A binder for this site has to satisfy two kinds of chemistry at once. The target, a bacterial DUF3006 domain-containing protein, presents valine, leucine and methionine side chains among charged residues and accessible backbone groups. Covering the greasy parts can be rewarding, but any polar group buried along the way needs a partner.

The target sequence: MSNEKIKVRVTESDQVMSVQLIEKRPERIKVLLGEGDHSVRCELLPTPNGRAYAGTVMGREIVYERSRQEVEEDIAKFKATFRQHGR

The starting nanobody: QVQLQESGGGLVQAGGSLRLSCAASGSMSSLLTVGWYRQAPGKEREFVAGINVLGSTKYADSVKGRFTISRDNDTVYLQMNSLKPEDTAVYYCAADRSFINIESGRFAYWGQGTQVTVSS

In silico complex, binder last:
Amino acid sequence: MSNEKIKVRVTESDQVMSVQLIEKRPERIKVLLGEGDHSVRCELLPTPNGRAYAGTVMGREIVYERSRQEVEEDIAKFKATFRQHGR
Amino acid sequence: QVQLQESGGGLVQAGGSLRLSCAASGSMSSLLTVGWYRQAPGKEREFVAGINVLGSTKYADSVKGRFTISRDNDTVYLQMNSLKPEDTAVYYCAADRSFINIESGRFAYWGQGTQVTVSS
């Protein structure tokens, strides 16, 4: 999942930004915003209802609109792909 | 590699309005900071307005209250109201993939510019 980009929404402005995925786990998503020396890391945690992941950057909430279950399915699909190709 | 294209410039009488647009060859969602600059003949390029993806905006004192910068997921706009002859310039869109100082002038990508002419 390195070099993967995902989209997150800024709750207040409804703007969407493309961010680099650093880590994708059911319990947390880590992303990198921007590039180079001005990049910012942000951790997204499951919302209480499990429908999204949320975090804060520079005082603003950002949301990855993917449920915990969907993230679990993504990970399982990735592992199945490796098994299919003989790992 | 991002290419920026300005549009919406033209000739307008003093007191009139224009709306400039800036589009990117890729996705606007990858451009976290966007600004408008202008350059009149014989003058240095100067900051006009800037916006980041988090909704923070900044304006030059000379345009506050008259100009409004906004963005949607496809385009950044500069609404210019109550135009004055002093606003005559080539207007440039500038953008960066990072959070940078909106007023810095050190944007990675620049458009070719669109002419705005305000007649008295």
């Amino acid at each position: 999942m390195s070099n993967e980009k995902i989209k997150v929404r800024v709750t207040e402005s409804d703007q969407v930004m493309s961010v680099q995925l650093i880590e994708k786990r059911p319990e947390r998503i880590k992303v990198l915003l921007g590039e180079g020396d001005h990049s910012v890391r942000c951790e997204l945690l499951p919302t209480p209802n499990g429908r999204a992941y949320a975090g804060t950057v520079m005082g603003r909430e950002i949301v990855y609109e993917r449920s915990r279950q969907e993230v679990e399915e993504d990970i399982a699909k990735f592992k199945a792909t490796f098994r299919q190709h003989g790992r | 590699q991002v290419q920026l294209q300005e549009s919406g410039g033209g000739l307008v009488q003093a007191g009139g309005s224009l709306r400039l647009s800036c589009a990117a060859s890729g996705s606007m969602s990858s451009l976290l900071t966007v600004g408008w600059y202008r350059q009149a003949p014989g003058k240095e390029r100067e900051f006009v307005a800037g916006i980041n993806v988090l909704g923070s905006t900044k304006y030059a004192d000379s345009v506050k209250g008259r100009f409004t910068i906004s963005r949607d997921n496809d385009t950044v706009y500069l609404q210019m109201n109550s135009l004055k002859p002093e606003d005559t310039a080539v207007y440039y869109c500038a953008a960066d993939r990072s959070f940078i100082n909106i007023e810095s002038g050190r944007f990675a990508y620049w458009g070719q510019g669109t002419q705005v002419t305000v007649s008295s």

Every structure and outcome here is a computational prediction, and none comes from an assay. Residues are numbered sequentially along each chain, not by an antibody scheme. Each candidate carries one mutation in the nanobody and is compared with the current lead, initially the starting design.

Q: If we introduce R97->Q in CDR3, should we expect the binder to improve?

A: No, expect no meaningful change. R97 rests against the target's E35, whereas glutamine hydrogen-bonds to the target's R51 and, through its backbone, N49. The whole nanobody docks differently, so this says little about the original contact. R97 stays.

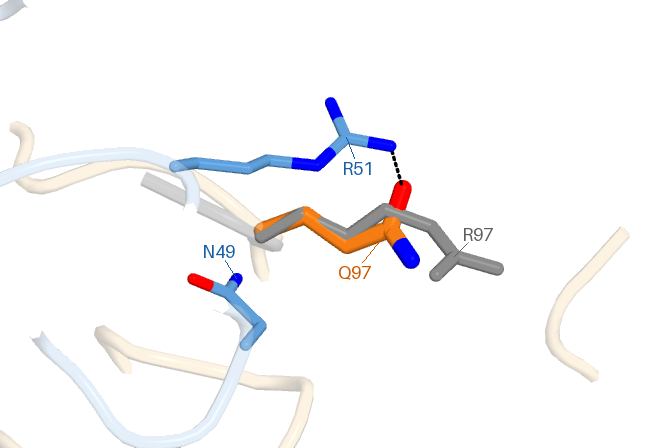
R97->Q near target N49 and R51, with the old binder laid onto the new pose; close-ups show the old side chain gray, the new orange and target residues blue. Each close-up shows one of several predicted models, with close polar atoms joined by dashes; the text goes by what most predictions agree on, which may be fewer bonds.

Q: Will the target be bound less tightly after V53->M in CDR2?

A: Yes, less tightly, in the prediction. Both side chains lie against the target's M17. Elsewhere, binder L32 gains contact with target L33, while binder N73 stops packing on target V16. The longer methionine may nudge the interface out of position.

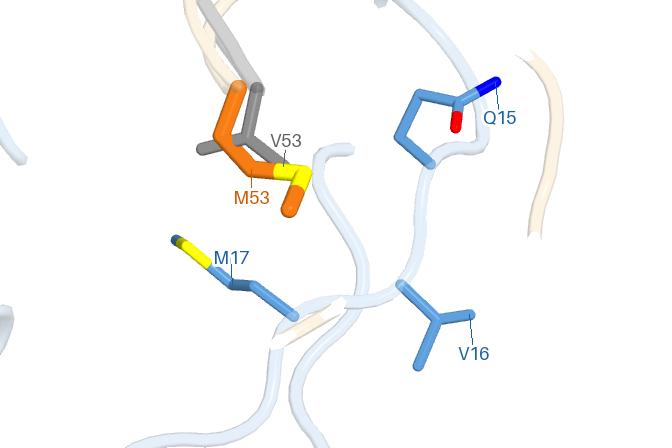
V53->M with target Q15, V16 and M17.

Q: Should L32->Y in CDR1 be considered a gain-of-binding variant?

A: Yes, it gains predicted binding. Leucine only grazes the target's M17, L33 and G34. Tyrosine settles against them and hydrogen-bonds to the backbone of target S18. Its broad ring probably fills space that leucine leaves open. This candidate becomes the current lead.

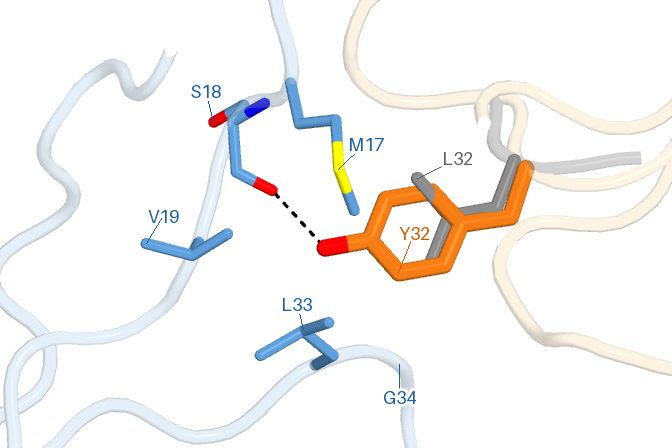
L32->Y with target M17, S18, V19, L33 and G34.

Q: How does L54->N in CDR2 change binding?

A: It erodes predicted binding severely. L54 nestles among the target's V10, M17, V57, M58 and R60, and its backbone hydrogen-bonds to R60. With asparagine, no reliable docking emerges. An amide of similar size seems a poor substitute in such greasy surroundings.

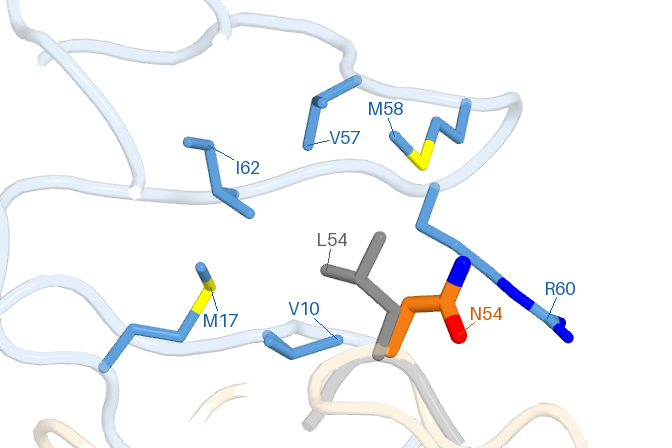
L54->N laid onto the lead's pose, with target V10, M17, V57, M58, R60 and I62.

Q: Does V53->P confer improved recognition of the target?

A: No, predicted recognition worsens. Proline keeps valine's contact with the target's M17, so the contacts don't explain the decline. Its ring restricts the backbone and removes an amide hydrogen, which may not suit this loop.

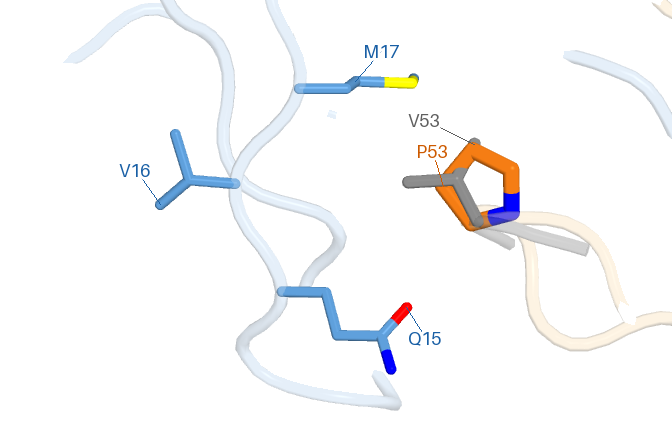
V53->P with target Q15, V16 and M17.

Q: Is Y32->F predicted to strengthen or weaken binding?

A: Neither; predicted binding stays about the same. Phenylalanine still covers the target's M17, L33 and G34, but lacks the hydrogen bond to its S18 backbone. That suggests the ring supplies most of the benefit here. The current lead keeps Y32.

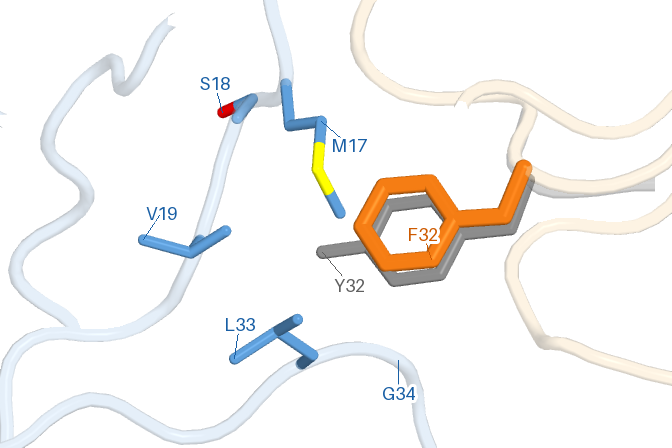
Y32->F with target M17, S18, V19, L33 and G34.

Q: Should we expect a better binder from S56->Q in CDR2?

A: Yes, improvement is expected. Serine hardly reaches the target's R60. Glutamine lies against it and hydrogen-bonds to the backbone of target M58, while binder V53 gains a backbone hydrogen bond to target S13. This candidate alone cannot tell us which contact matters. Q56 joins Y32 in the current lead.

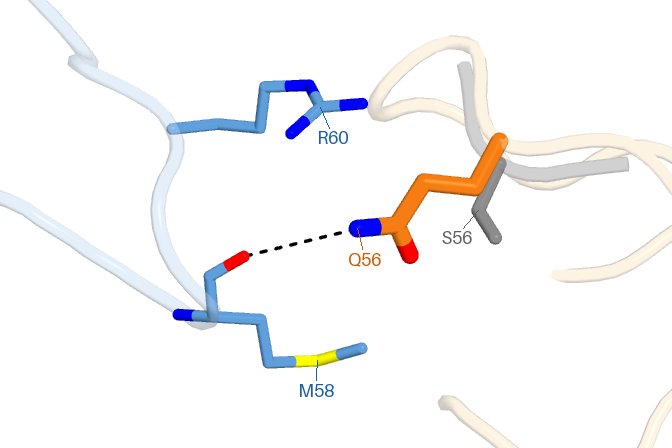
S56->Q with target M58 and R60.

Q: Will F99->V in CDR3 loosen the hold on the target?

A: Yes, the predicted hold is far weaker. F99 sits against the target's M17, L33 and M58, and the valine candidate has no dependable pose. Valine is hydrophobic too, but probably too short to span that patch.

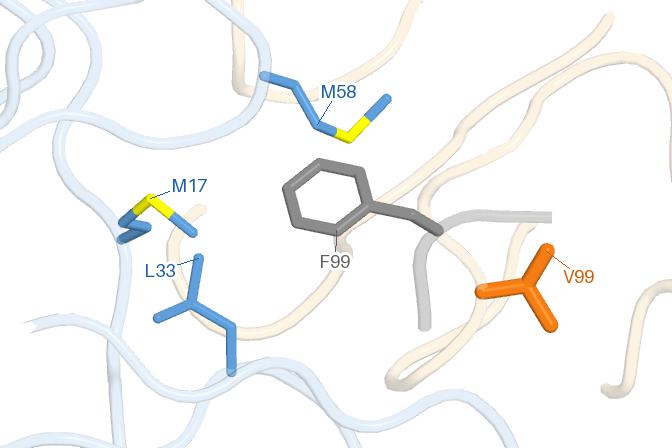
F99->V with target M17, L33 and M58.

Q: Does R97->S count as a gain-of-binding variant?

A: No, it loses predicted binding. Serine still touches the target's E35, though binder Q56 loses its hydrogen bond to the target's M58 backbone. Giving up a positive charge near glutamate could matter, but the earlier glutamine candidate does so without penalty in another pose, so the cause is uncertain.

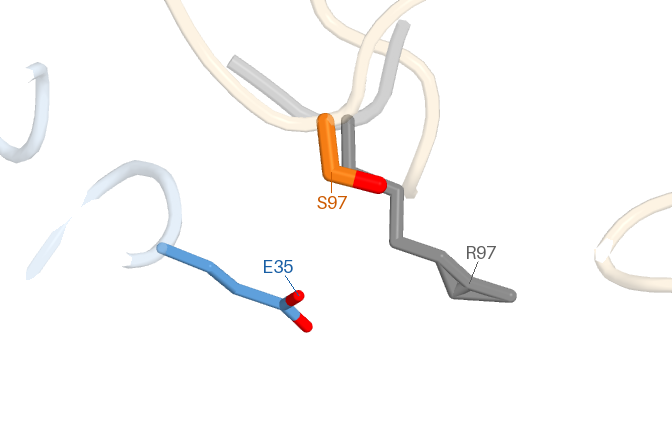
R97->S with target E35.

Q: Briefly, what does L54->E do to binding?

A: It erodes predicted binding drastically. Leucine's fit against the target's V10, V57, M58 and R60 gives way to a complex that cannot be placed with confidence. Although R60 offers an opposite charge, stripping water from a carboxylate among hydrophobic neighbors likely costs too much.

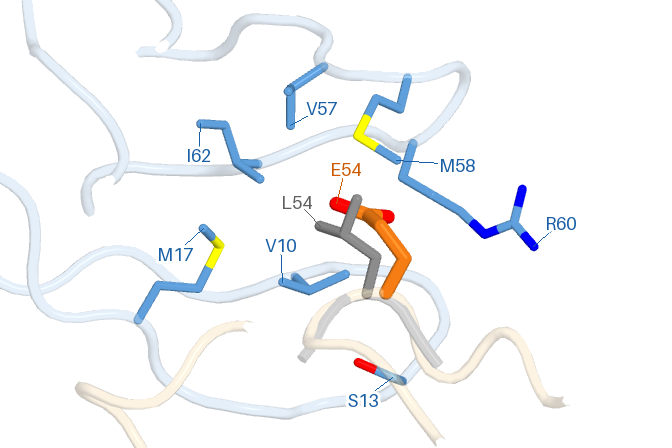
L54->E laid onto the lead's pose, with target V10, S13, M17, V57, M58, R60 and I62.

Q: Does F99->H improve recognition of the target?

A: No, predicted recognition is much worse, and no convincing pose remains. Histidine keeps a flat ring, but it is smaller and more polar than phenylalanine. The side chains of target M17, L33 and M58 offer its nitrogens little in return for burial.

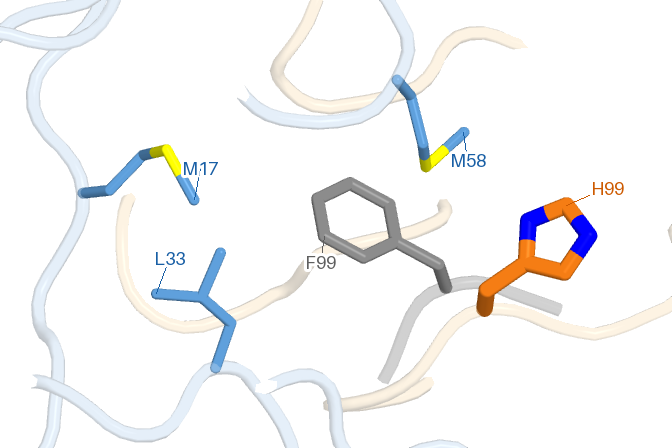
F99->H laid onto the lead's pose, with target M17, L33 and M58.

Q: Is R97->W predicted to strengthen or weaken binding?

A: It is predicted to weaken it greatly. Tryptophan keeps arginine's contact with the target's E35 and even adds a hydrogen bond to it, so the contacts don't account for the loss. A bulky, rigid ring may be awkward in this part of CDR3.

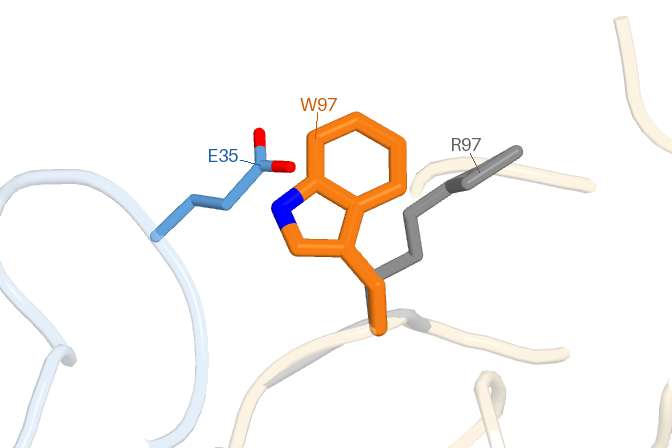
R97->W with target E35.

Q: If we introduce F99->S, should the binder improve?

A: No, expect a steep decline. Serine leaves the target's M17, L33 and M58 for its H38. The loop's contacts reshuffle: binder I100 picks up target M58, binder S98 now bonds to target E35 through its own backbone, and binder R97 loses E35. Binder V53 also loses its bond to target S13. The new contacts apparently cannot replace the ring.

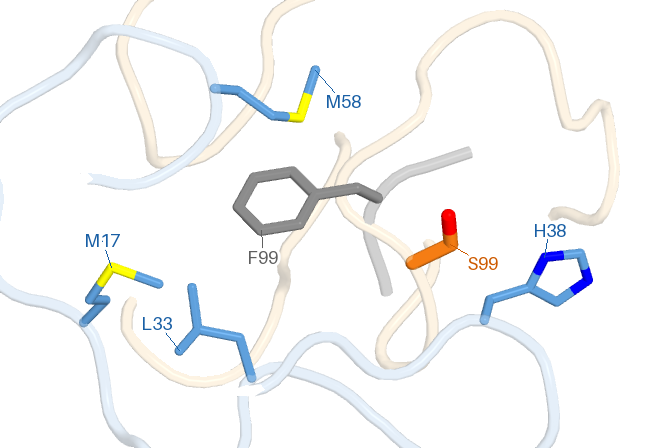
F99->S with target M17, L33, H38 and M58.

Q: Will the target be held less tightly after F99->Y?

A: Yes, far less tightly by prediction, with no trustworthy docking. Tyrosine adds only a hydroxyl to the ring that meets target M17, L33 and M58. There may be neither room nor a partner for it, in contrast to binder position 32, where either ring serves.

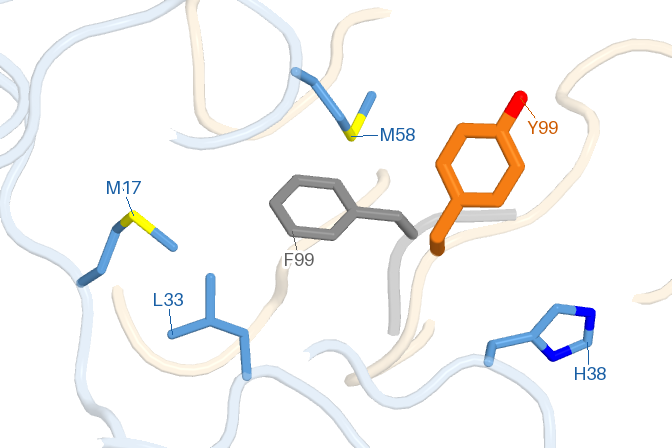
F99->Y laid onto the lead's pose, with target M17, L33, H38 and M58.

Q: Should L54->S be considered a gain-of-binding variant?

A: No, it loses much of its predicted binding and yields no credible pose. Serine is too small to copy leucine's packing against target V10, V57, M58 and R60. Together with asparagine and glutamate, it points to a need for nonpolar bulk.

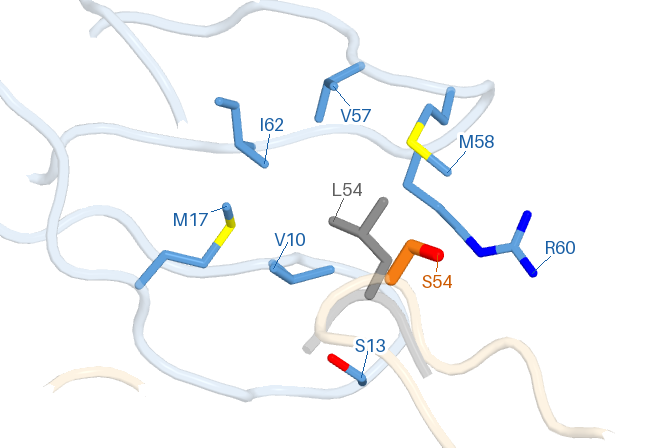
L54->S laid onto the lead's pose, with target V10, S13, M17, V57, M58, R60 and I62.

Q: In short, how does S30->R in CDR1 affect binding?

A: It erodes predicted binding. Arginine, like serine, only brushes the target's S18, and binder N73 stops packing on target V16. The long, charged side chain finds no new partner and may disturb its neighbors.

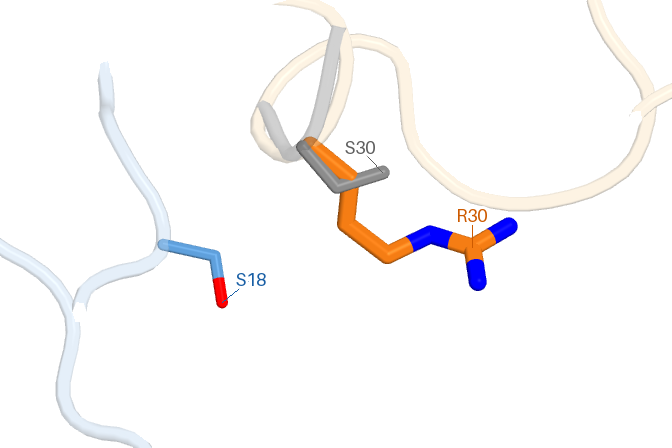
S30->R with target S18.

Q: Does S98->H in CDR3 confer better recognition?

A: No, predicted recognition worsens sharply. Histidine preserves serine's hydrogen bond to the target's E35 backbone, but trades contact with target H38 for G34. Binder Y32, R97 and I100 lose their packing on target G34, E35 and H38, respectively. The larger residue seems to crowd them away.

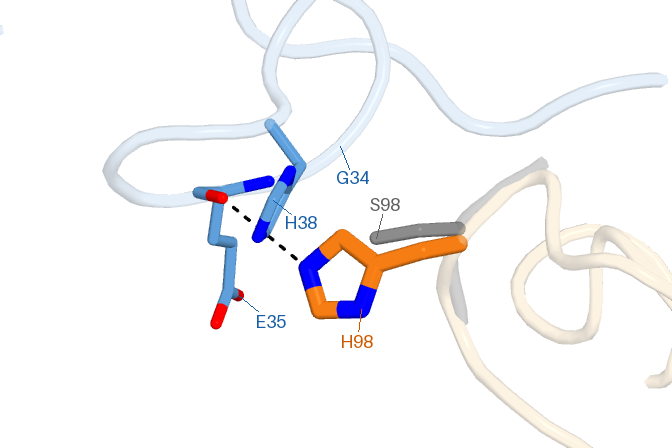
S98->H with target G34, E35 and H38.

Q: Is S29->D in CDR1 predicted to strengthen or weaken binding?

A: Neither; predicted binding is essentially unchanged. Aspartate retains the packing on target V16 and M17 and the backbone pairing with target S18. It adds a salt bridge to target K7, while binder V53 loses its bond to target S13. Salt bridges exposed to water often earn little, which may apply here. S29 stays.

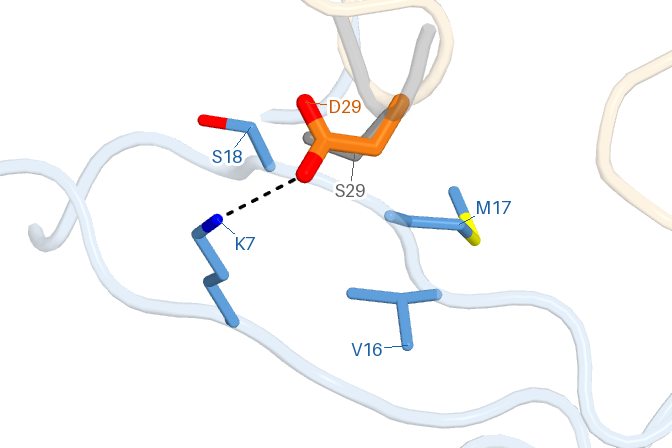
S29->D with target K7, V16, M17 and S18.

Q: If we introduce Q56->P, should we expect an improvement?

A: No, expect no meaningful change. Proline still lies against the target's R60, although the hydrogen bond to its M58 backbone disappears and binder F99 slips off target M17. Contact with R60, shared by glutamine and proline, may therefore matter more than that bond. Q56 stays.

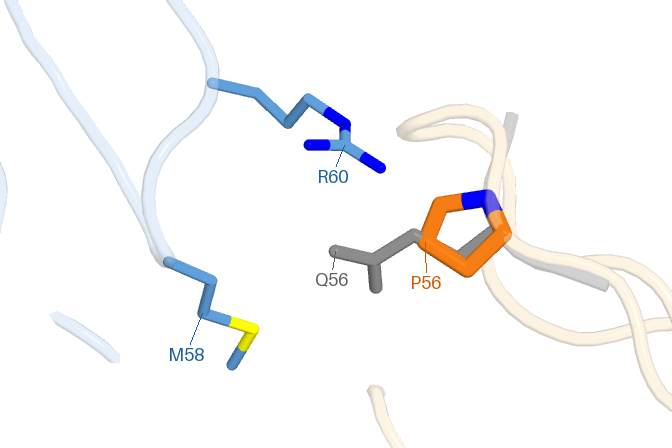
Q56->P with target M58 and R60.

The best design overall carries L32->Y and S56->Q. Its predicted binding is far better than the starting nanobody's, and its modelled interface is moderately confident.

The final sequence: QVQLQESGGGLVQAGGSLRLSCAASGSMSSLYTVGWYRQAPGKEREFVAGINVLGQTKYADSVKGRFTISRDNDTVYLQMNSLKPEDTAVYYCAADRSFINIESGRFAYWGQGTQVTVSS

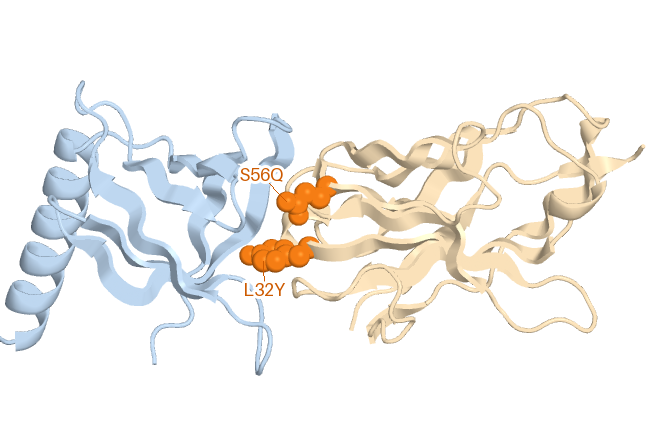
The final complex, with the target pale blue, the binder pale orange and the side chains that differ from the start as orange spheres.

For this target, the predictions favor close nonpolar packing. Binder L54 covers target V10, V57, M58 and R60, and every polar replacement tried is very costly. Binder F99 covers target M17, L33 and M58, where smaller residues and even tyrosine fare badly. Binder position 32 favors an aromatic ring over target M17, L33 and G34, with the hydroxyl optional, and position 56 favors a residue that reaches target R60.

Around that core, the predictions favor keeping the binder's compact V53, small S30 and S98, and R97 beside target E35. Binder S29 pairs with the target's backbone and tolerates aspartate. Framework R71 and N73 meet target Q15 and V16, and CDR3's I100 meets target H38, though these binder positions are untested. The changes to avoid are polarity at binder positions 54 and 99, proline at 53, and extra bulk at 30, 53, 97 and 98. An added hydrogen bond or salt bridge does not by itself ensure better predicted binding.